Engineer: The target is the ubiquitin-like protein FUBI from amniotes, possibly just one domain of it, with this sequence: MQLFVRAQELHTLEVTGQETVAQIKAHVASLEGIAPEDQVVLLAGSPLEDEATLGQCGVEALTTLEVAGRMLGG

The starting antibody Fv is: VH: QVQLQQSGPELVKPGASVKMSCKASGYNFVIYVMGWVKQRTGQGLEWIGEILPYNGRTYYNEKFKDKATLTADKSSNTAYMQLSSLTSEDSAVYFCARGSWDLGGFYAYWGQGTTVTVSS VL: DIELTQSPASLSASVGETVTITCRASGNINNNLAWYQQKQGKSPQLLVYKASNLADGVPSRFSGSGSGTQYSLKINSLQPEDFGSYYCQHIYGSLPSTFGGGTKLEIK

Structure prediction before any mutation:
């Protein structure tokens, strides 16, 4: 399924729902150079925990996750 | 409404430590960095460092790495800075400011400042 | 580390004049620069972020421009409330943030 992640840019990711939030942070790190420990992943404004899967968080197809925290310029 | 309320002025002796606070309200404290900035009388601004309250991760200007310690208490929405081994060079106003990830990390909201006076 | 050099260090101008303050970075900061205003005895206030975006509530007589290593803040038609100090700041990559040395804008 497709998932959108809004950090500094909007990214489209292909996911199964079994990925952890930590894995999403690692993917954002590869795309934008933001260290995973600088990221706070939000679903509808609520921070998600690194160990939870997308399925456990209730993430559906075409959901947009937002990345907050320490955003450095780039 | 975003507010940052800093603790009151401190008069301290050389060699002592001081811990000041910055209480945040009107926003989600854990998802924004809190920065700290020094200003000596009649001088410019110096960046001390930042803390991300979500996980407590800190980032320091190398100049302040052995001087300042940044902490945050998520339950009270309060960031802290401790200054150690105080000298006259540490006499200044110290600001906290919220880094806004949606504004490129720049500081849209500032506390009123805490004045530290180190006197012999 | 990136150094920011502001010029001029001080400037005298009259109400109604237009002034320009510059900030030069020692390396490319890719528009990751902000401008702050500080009135004496007060906290800094964000004017411009990401080189050219006005912060909320900032009058349109303020404008930021530049790219690479050269950045400017322009104030059209100075008002009495515009006198004070101005600072640039960069945040870029994993580098430590730094401020420029400041520009004091005084009434002539």
């Amino acid at each position: 399924m497709q998932l959108f992640v809004r950090a500094q840019e909007l990214h489209t990711l292909e996911v199964t729902g079994q990925e952890t939030v930590a894995q999403i942070k690692a993917h954002v790190a590869s795309l934008e150079g933001i260290a995973p420990e600088d990221q706070v992943v939000l679903l509808a404004g609520s921070p998600l925990e690194d160990e939870a899967t997308l399925g456990q968080c209730g993430v559906e197809a075409l959901t947009t996750l937002e990345v907050a925290g320490r955003m450095l310029g780039g | 409404q975003v507010q940052l309320q800093q603790s009151g002025p401190e008069l301290v002796k050389p060699g002592a430590s001081v811990k000041m606070s910055c209480k945040a309200s009107g926003y989600n404290f854990v998802i924004y960095v809190m920065g700290w900035v020094k200003q000596r009388t009649g001088q410019g601004l110096e960046w001390i460092g930042e803390i991300l309250p979500y996980n407590g991760r800190t980032y320091y200007n190398e100049k302040f790495k052995d001087k300042a310690t940044l902490t945050a208490d998520k339950s009270s929405n309060t960031a802290y800075m401790q200054l150690s081994s105080l000298t006259s060079e540490d006499s200044a106003v110290y600001f906290c400011a919220r880094g806004s990830w949606d504004l490129g990390g720049f500081y849209a909201y500032w506390g009123q400042g805490t004045t530290v006076t180190v006197s012999s | 580390d990136i150094e920011l050099t502001q010029s001029p260090a001080s400037l005298s101008a009259s109400v109604g004049e237009t002034v320009t303050i510059t900030c030069r970075a020692s390396g490319n900061i890719n528009n990751n620069l902000a401008w702050y205003q500080q009135k004496q005895g007060k906290s800094p206030q964000l004017l411009v972020y990401k080189a050219s975006n006005l912060a909320d509530g900032v009058p349109s007589r303020f404008s930021g421009s530049g790219s690479g290593t050269q950045y400017s803040l322009k104030i059209n038609s100075l008002q009495p409330e515009d006198f004070g100090s101005y600072y640039c700041q960069h945040i870029y990559g994993s580098l430590p943030s730094t401020f420029g040395g400041g520009t004091k804008l005084e009434i002539k």

Where is the site?

Analyst: It runs from K25 and the acidic pair E37 and D38, across a strand surface bearing V40, L42 and A68, to the tail from R70 to G74. Numbering is sequential along each chain, not an antibody scheme. All structures and outcomes here are computed, not measured.

Engineer: What does heavy-chain Y59T do?

Analyst: It is computed to be strongly unfavorable. In CDR-H2, Y59 hydrogen-bonds to the target's D38 and lies against both D38 and R70. The mutant has no reliable pose, but threonine is probably too short to span those residues.

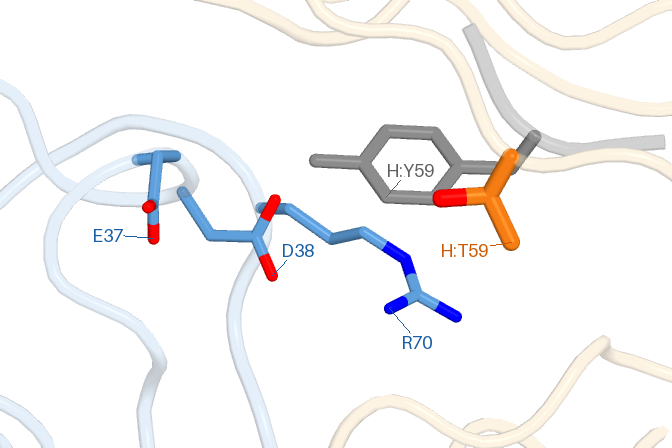
Heavy-chain Y59T near E37, D38 and R70, with the old side chain gray, the new one orange and target residues blue. Only one of the repeated predictions is pictured each time, with dashes for its possible hydrogen bonds; the description keeps to bonds found in a majority of the models.

Engineer: And heavy-chain R57L?

Analyst: The computed effect is very unfavorable. This CDR-H2 arginine forms salt bridges with the target's E37 and D38. Leucine has no charge to offer the acidic pair, which may be why the mutant cannot be placed with confidence.

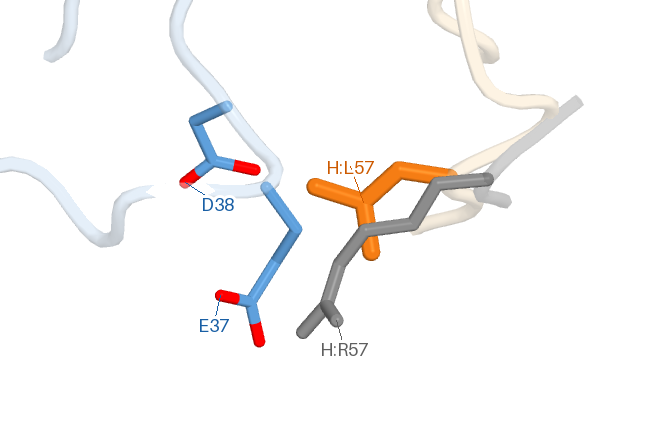
Heavy-chain R57L, overlaid on the earlier pose, beside target E37 and D38.

Engineer: What about heavy-chain L52R?

Analyst: That is computed to be highly unfavorable, and the pose is uncertain. L52, in CDR-H2, nestles against the target's D38, V40 and G69. A long, charged side chain likely fits poorly in that partly nonpolar spot, close to the target's own R70.

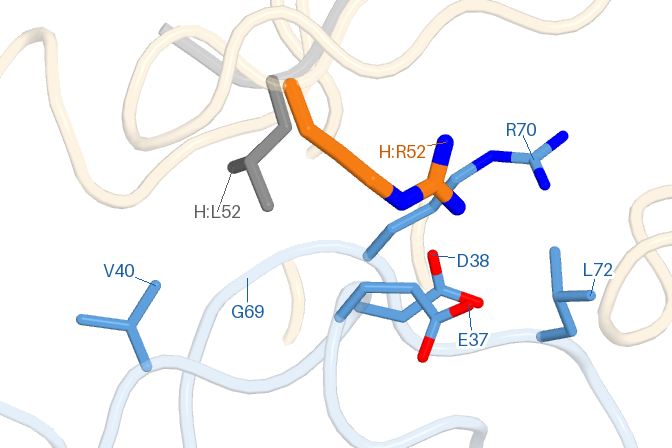
Heavy-chain L52R, overlaid on the earlier pose, among target D38, V40, G69 and R70.

Engineer: How does heavy-chain Y59L/G105E with light-chain Y92I fare?

Analyst: The combination is computed to be strongly unfavorable, with no dependable pose. Heavy-chain G105 in CDR-H3 only grazes the target's M71, while light-chain Y92 in CDR-L3 rests on G73 and G74. Leucine cannot keep heavy-chain Y59's hydrogen bond to D38, a plausible cause, though the other mutations may contribute.

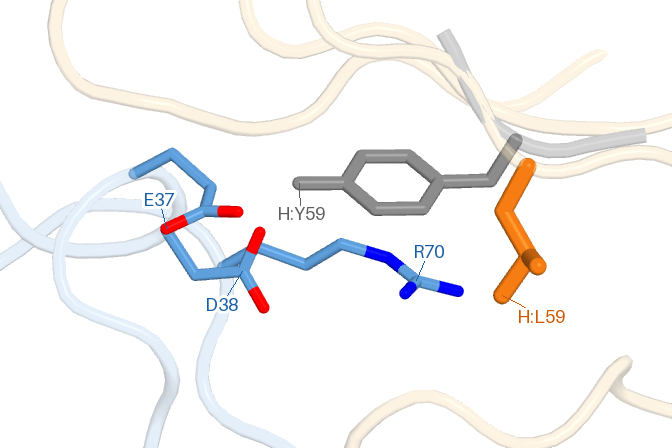
Heavy-chain Y59L, overlaid on the earlier pose, near target E37, D38 and R70.

Engineer: What happens with heavy-chain V33T?

Analyst: It is computed to be favorable and becomes the running best. Both valine and threonine at this CDR-H1 position touch the target's R70, and heavy-chain E50, already salt-bridged to R70, now presses against it too. Threonine keeps valine's shape while adding a hydroxyl, which may suit these charged surroundings.

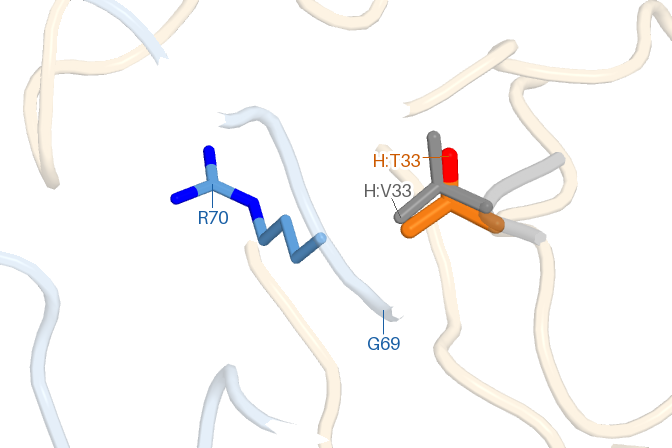
Heavy-chain V33T beside target G69 and R70.

Engineer: Building on that, what about heavy-chain G105S?

Analyst: This is computed to be roughly neutral, so glycine stays. Serine turns a faint CDR-H3 contact with the target's M71 into a hydrogen bond to its backbone. Perhaps that bond merely repays the cost of displacing water or restricting the loop.

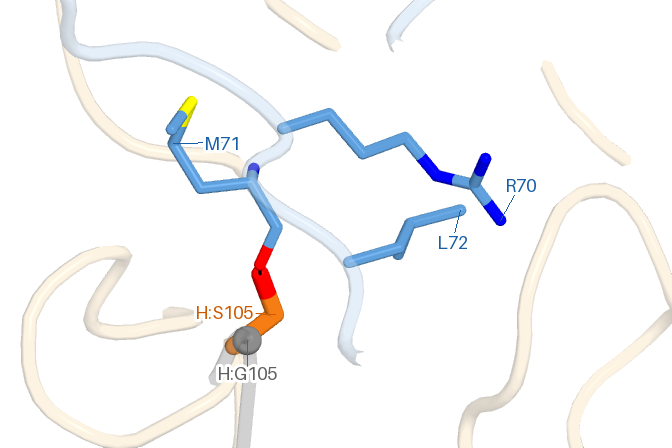
Heavy-chain G105S near target R70, M71 and L72.

Engineer: And heavy-chain W101Y?

Analyst: The mutation is computed to be favorable and joins the running best. Just before the swap, this CDR-H3 tryptophan leans on the target's A68, whereas tyrosine reaches both A68 and M71. The smaller ring seems to fit that nonpolar patch better.

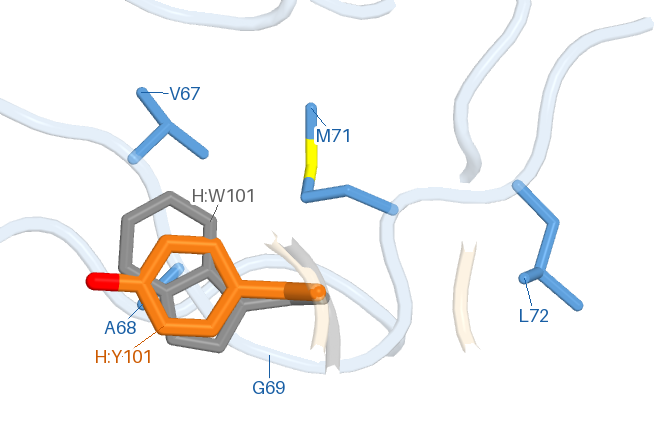
Heavy-chain W101Y near target V67, A68 and M71.

Engineer: What comes of heavy-chain T33R/Y54H/Y59L?

Analyst: Together they are computed to be very unfavorable, leaving the pose unresolved. Y54, in CDR-H2, hydrogen-bonds to the target's K25 and the L48 backbone while covering V40 and P47, and histidine may fall short of that. The mutant also puts a positive charge beside R70 and removes the hydroxyl that meets D38. Any of these could be responsible.

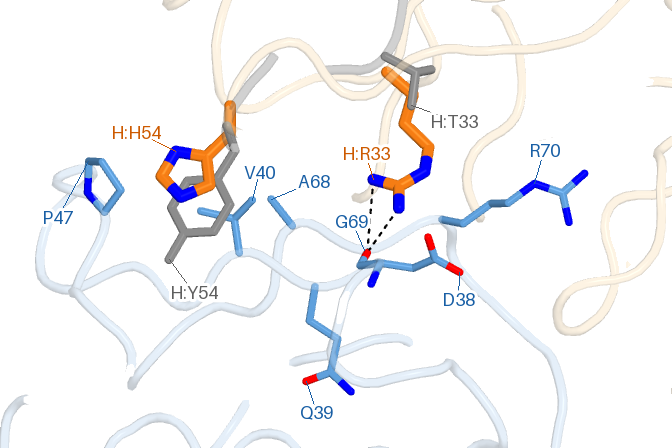
Heavy-chain Y54H and T33R around target V40, P47 and R70.

Engineer: How about heavy-chain Y101N?

Analyst: It is computed to be unfavorable by a wide margin. Asparagine keeps the contact with the target's A68 but loses M71, and a new hydrogen bond between the light-chain G93 backbone and R70 does not compensate. A small polar amide probably covers this patch less well than either aromatic residue.

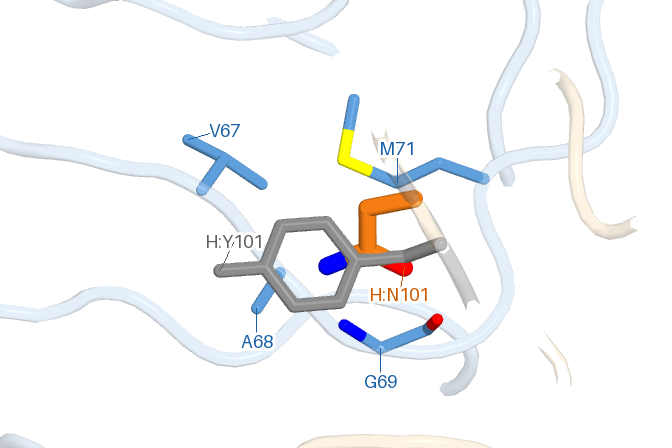
Heavy-chain Y101N near target A68, G69 and M71.

Engineer: What does heavy-chain T58I with light-chain Y92D do?

Analyst: The pair is computed to be favorable, and both enter the running best. Heavy-chain position 58, in CDR-H2, has no lasting target contact before or after. Light-chain D92 only brushes L72 and G73, where tyrosine lay against G73 and G74, and light-chain G93 loses its backbone hydrogen bond to G73. The contacts don't explain the gain, and neither mutation can be credited alone.

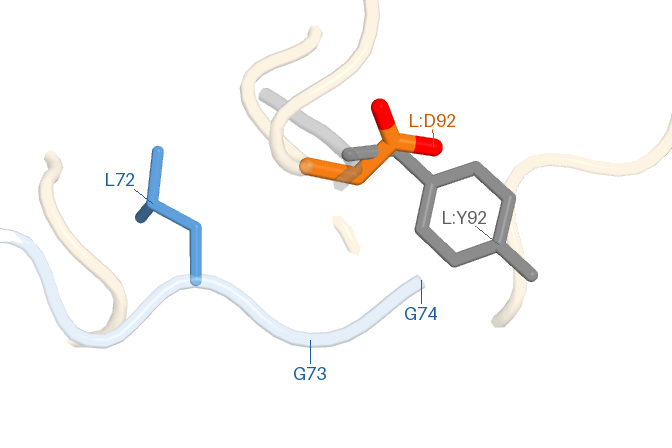
Light-chain Y92D beside target L72, G73 and G74.

Engineer: And heavy-chain N28S/I31F/Y59F?

Analyst: This mutant is computed to be strongly unfavorable and has no trustworthy pose. In CDR-H1, N28 skims the target's G45 and P47, while I31 fits against V40, L42 and A68 and makes a backbone hydrogen bond with G69. Phenylalanine might crowd that surface, and at position 59 it lacks the hydroxyl for D38. The effects cannot be separated.

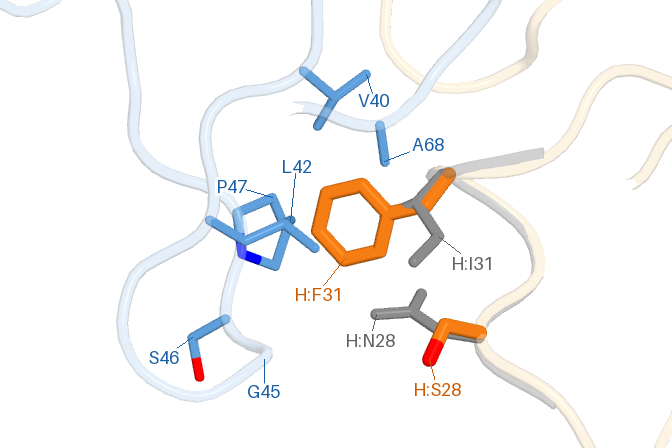
Heavy-chain I31F and N28S, overlaid on the earlier pose, near target V40, L42, G45, P47 and A68.

Engineer: What about heavy-chain L52I/Y54L?

Analyst: Their computed effect is highly unfavorable, with the placement in doubt. Isoleucine branches closer to the backbone than leucine, which could disturb the fit against the target's D38, V40 and G69. Leucine at 54 cannot make tyrosine's hydrogen bonds to K25 and L48. Either or both may matter.

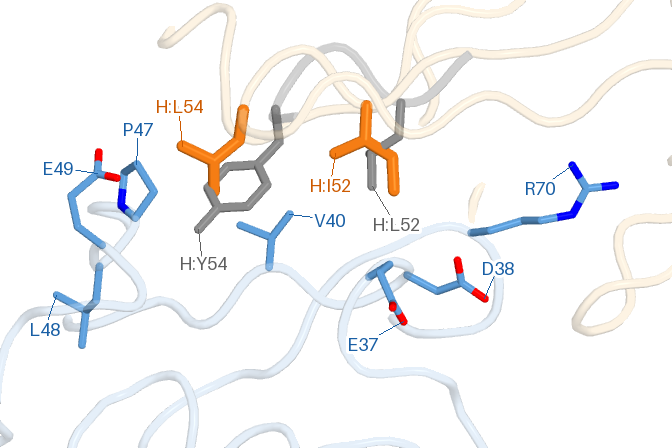
Heavy-chain Y54L and L52I near target D38, V40, P47 and L48.

Engineer: How does heavy-chain T33I/Y54K/G105Q turn out?

Analyst: It is computed to be very unfavorable, and no convincing pose emerges. Lysine replaces a ring with a positive charge near the target's K25, and isoleucine removes the hydroxyl beside R70. Glutamine adds bulk where glycine now just reaches L72. Repulsion from K25 is one possible cause, but it is not isolated.

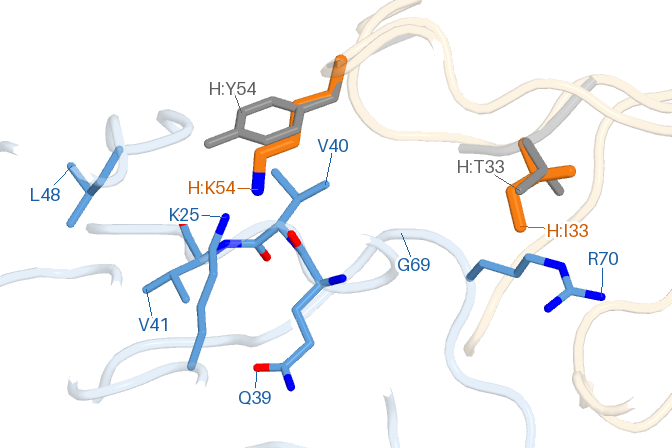
Heavy-chain Y54K and T33I, overlaid on the earlier pose, near target K25, V40, L48 and R70.

Engineer: And heavy-chain I31Y/Y54H with light-chain N32Q?

Analyst: These are computed to be strongly unfavorable, again without a reliable pose. Light-chain N32, in CDR-L1, has only a glancing contact with the target's G73. The heavy-chain mutations seem likelier causes, since tyrosine may be too bulky against V40, L42 and A68, and histidine too short to link K25 and L48.

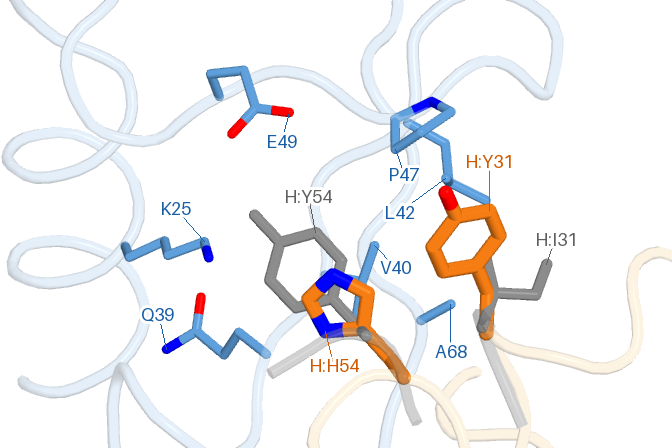
Heavy-chain I31Y and Y54H near target K25, V40, L42, P47 and A68.

Engineer: What happens with heavy-chain N28Q and light-chain I91L/G93S?

Analyst: The set is computed to be favorable and becomes the running best. The longer heavy-chain Q28 hydrogen-bonds to the target's G45 backbone, which asparagine only skimmed. In CDR-L3, L91 keeps isoleucine's contact with L72. S93 settles against L72 and hydrogen-bonds to the G73 backbone through both its side chain and main chain, where glycine made only faint contacts with R70 and L72.

Light-chain N32 also now lies against G73 and bonds to the G74 backbone, and heavy-chain E50 gains close contact with R70. Glycines leave the target's backbone accessible, so these new bonds plausibly help, though the credit belongs to the set.

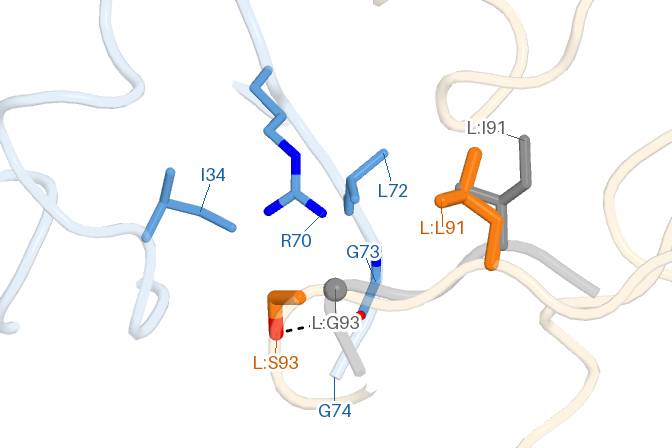
Light-chain G93S and I91L beside target R70, L72, G73 and G74.

Engineer: Which design is best overall?

Analyst: That last mutant, which carries heavy-chain N28Q/V33T/T58I/W101Y and light-chain I91L/Y92D/G93S. It is computed to be far more favorable than the start, with a confidently predicted interface. In it, heavy-chain Y101 also hydrogen-bonds to the target's E66.

Its sequence is: VH: QVQLQQSGPELVKPGASVKMSCKASGYQFVIYTMGWVKQRTGQGLEWIGEILPYNGRIYYNEKFKDKATLTADKSSNTAYMQLSSLTSEDSAVYFCARGSYDLGGFYAYWGQGTTVTVSS VL: DIELTQSPASLSASVGETVTITCRASGNINNNLAWYQQKQGKSPQLLVYKASNLADGVPSRFSGSGSGTQYSLKINSLQPEDFGSYYCQHLDSSLPSTFGGGTKLEIK

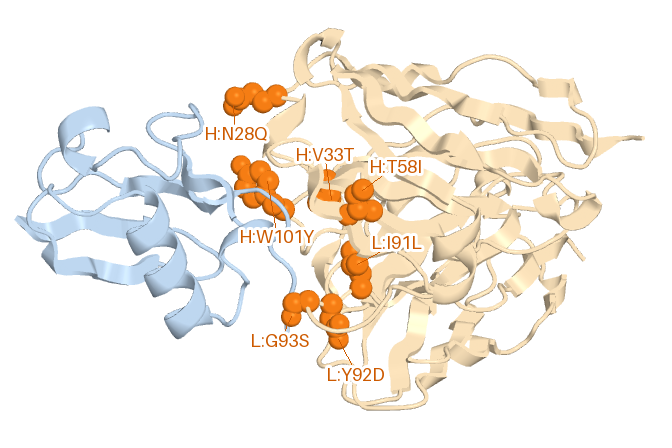
The whole final complex, with the target pale blue, the binder pale orange and side chains that differ from the start as orange spheres.

Engineer: So what does this target want from a binder?

Analyst: The predictions favor keeping heavy-chain CDR-H2's core contacts: positive R57 at the acidic patch, nonpolar L52 against V40, and Y59 hydrogen-bonding to D38. Around R70, they favor acidic heavy-chain E50 and small, polar T33. Over A68 and M71, they favor an aromatic at heavy-chain 101, with tyrosine ahead of tryptophan. Heavy-chain I31 on the nonpolar strand surface and Y54 between K25 and L48 also look worth keeping, though they change only in combinations.

At the edges, the favored design offers hydrogen bonds to the target's backbone from heavy-chain Q28 and light-chain N32 and S93, with light-chain L91 against L72. The predictions argue against removing the heavy-chain charge at 57, adding one at 52, or replacing the rings at 59 and 101 with small polar side chains. An extra hydrogen bond alone, as with heavy-chain G105S, need not improve predicted binding.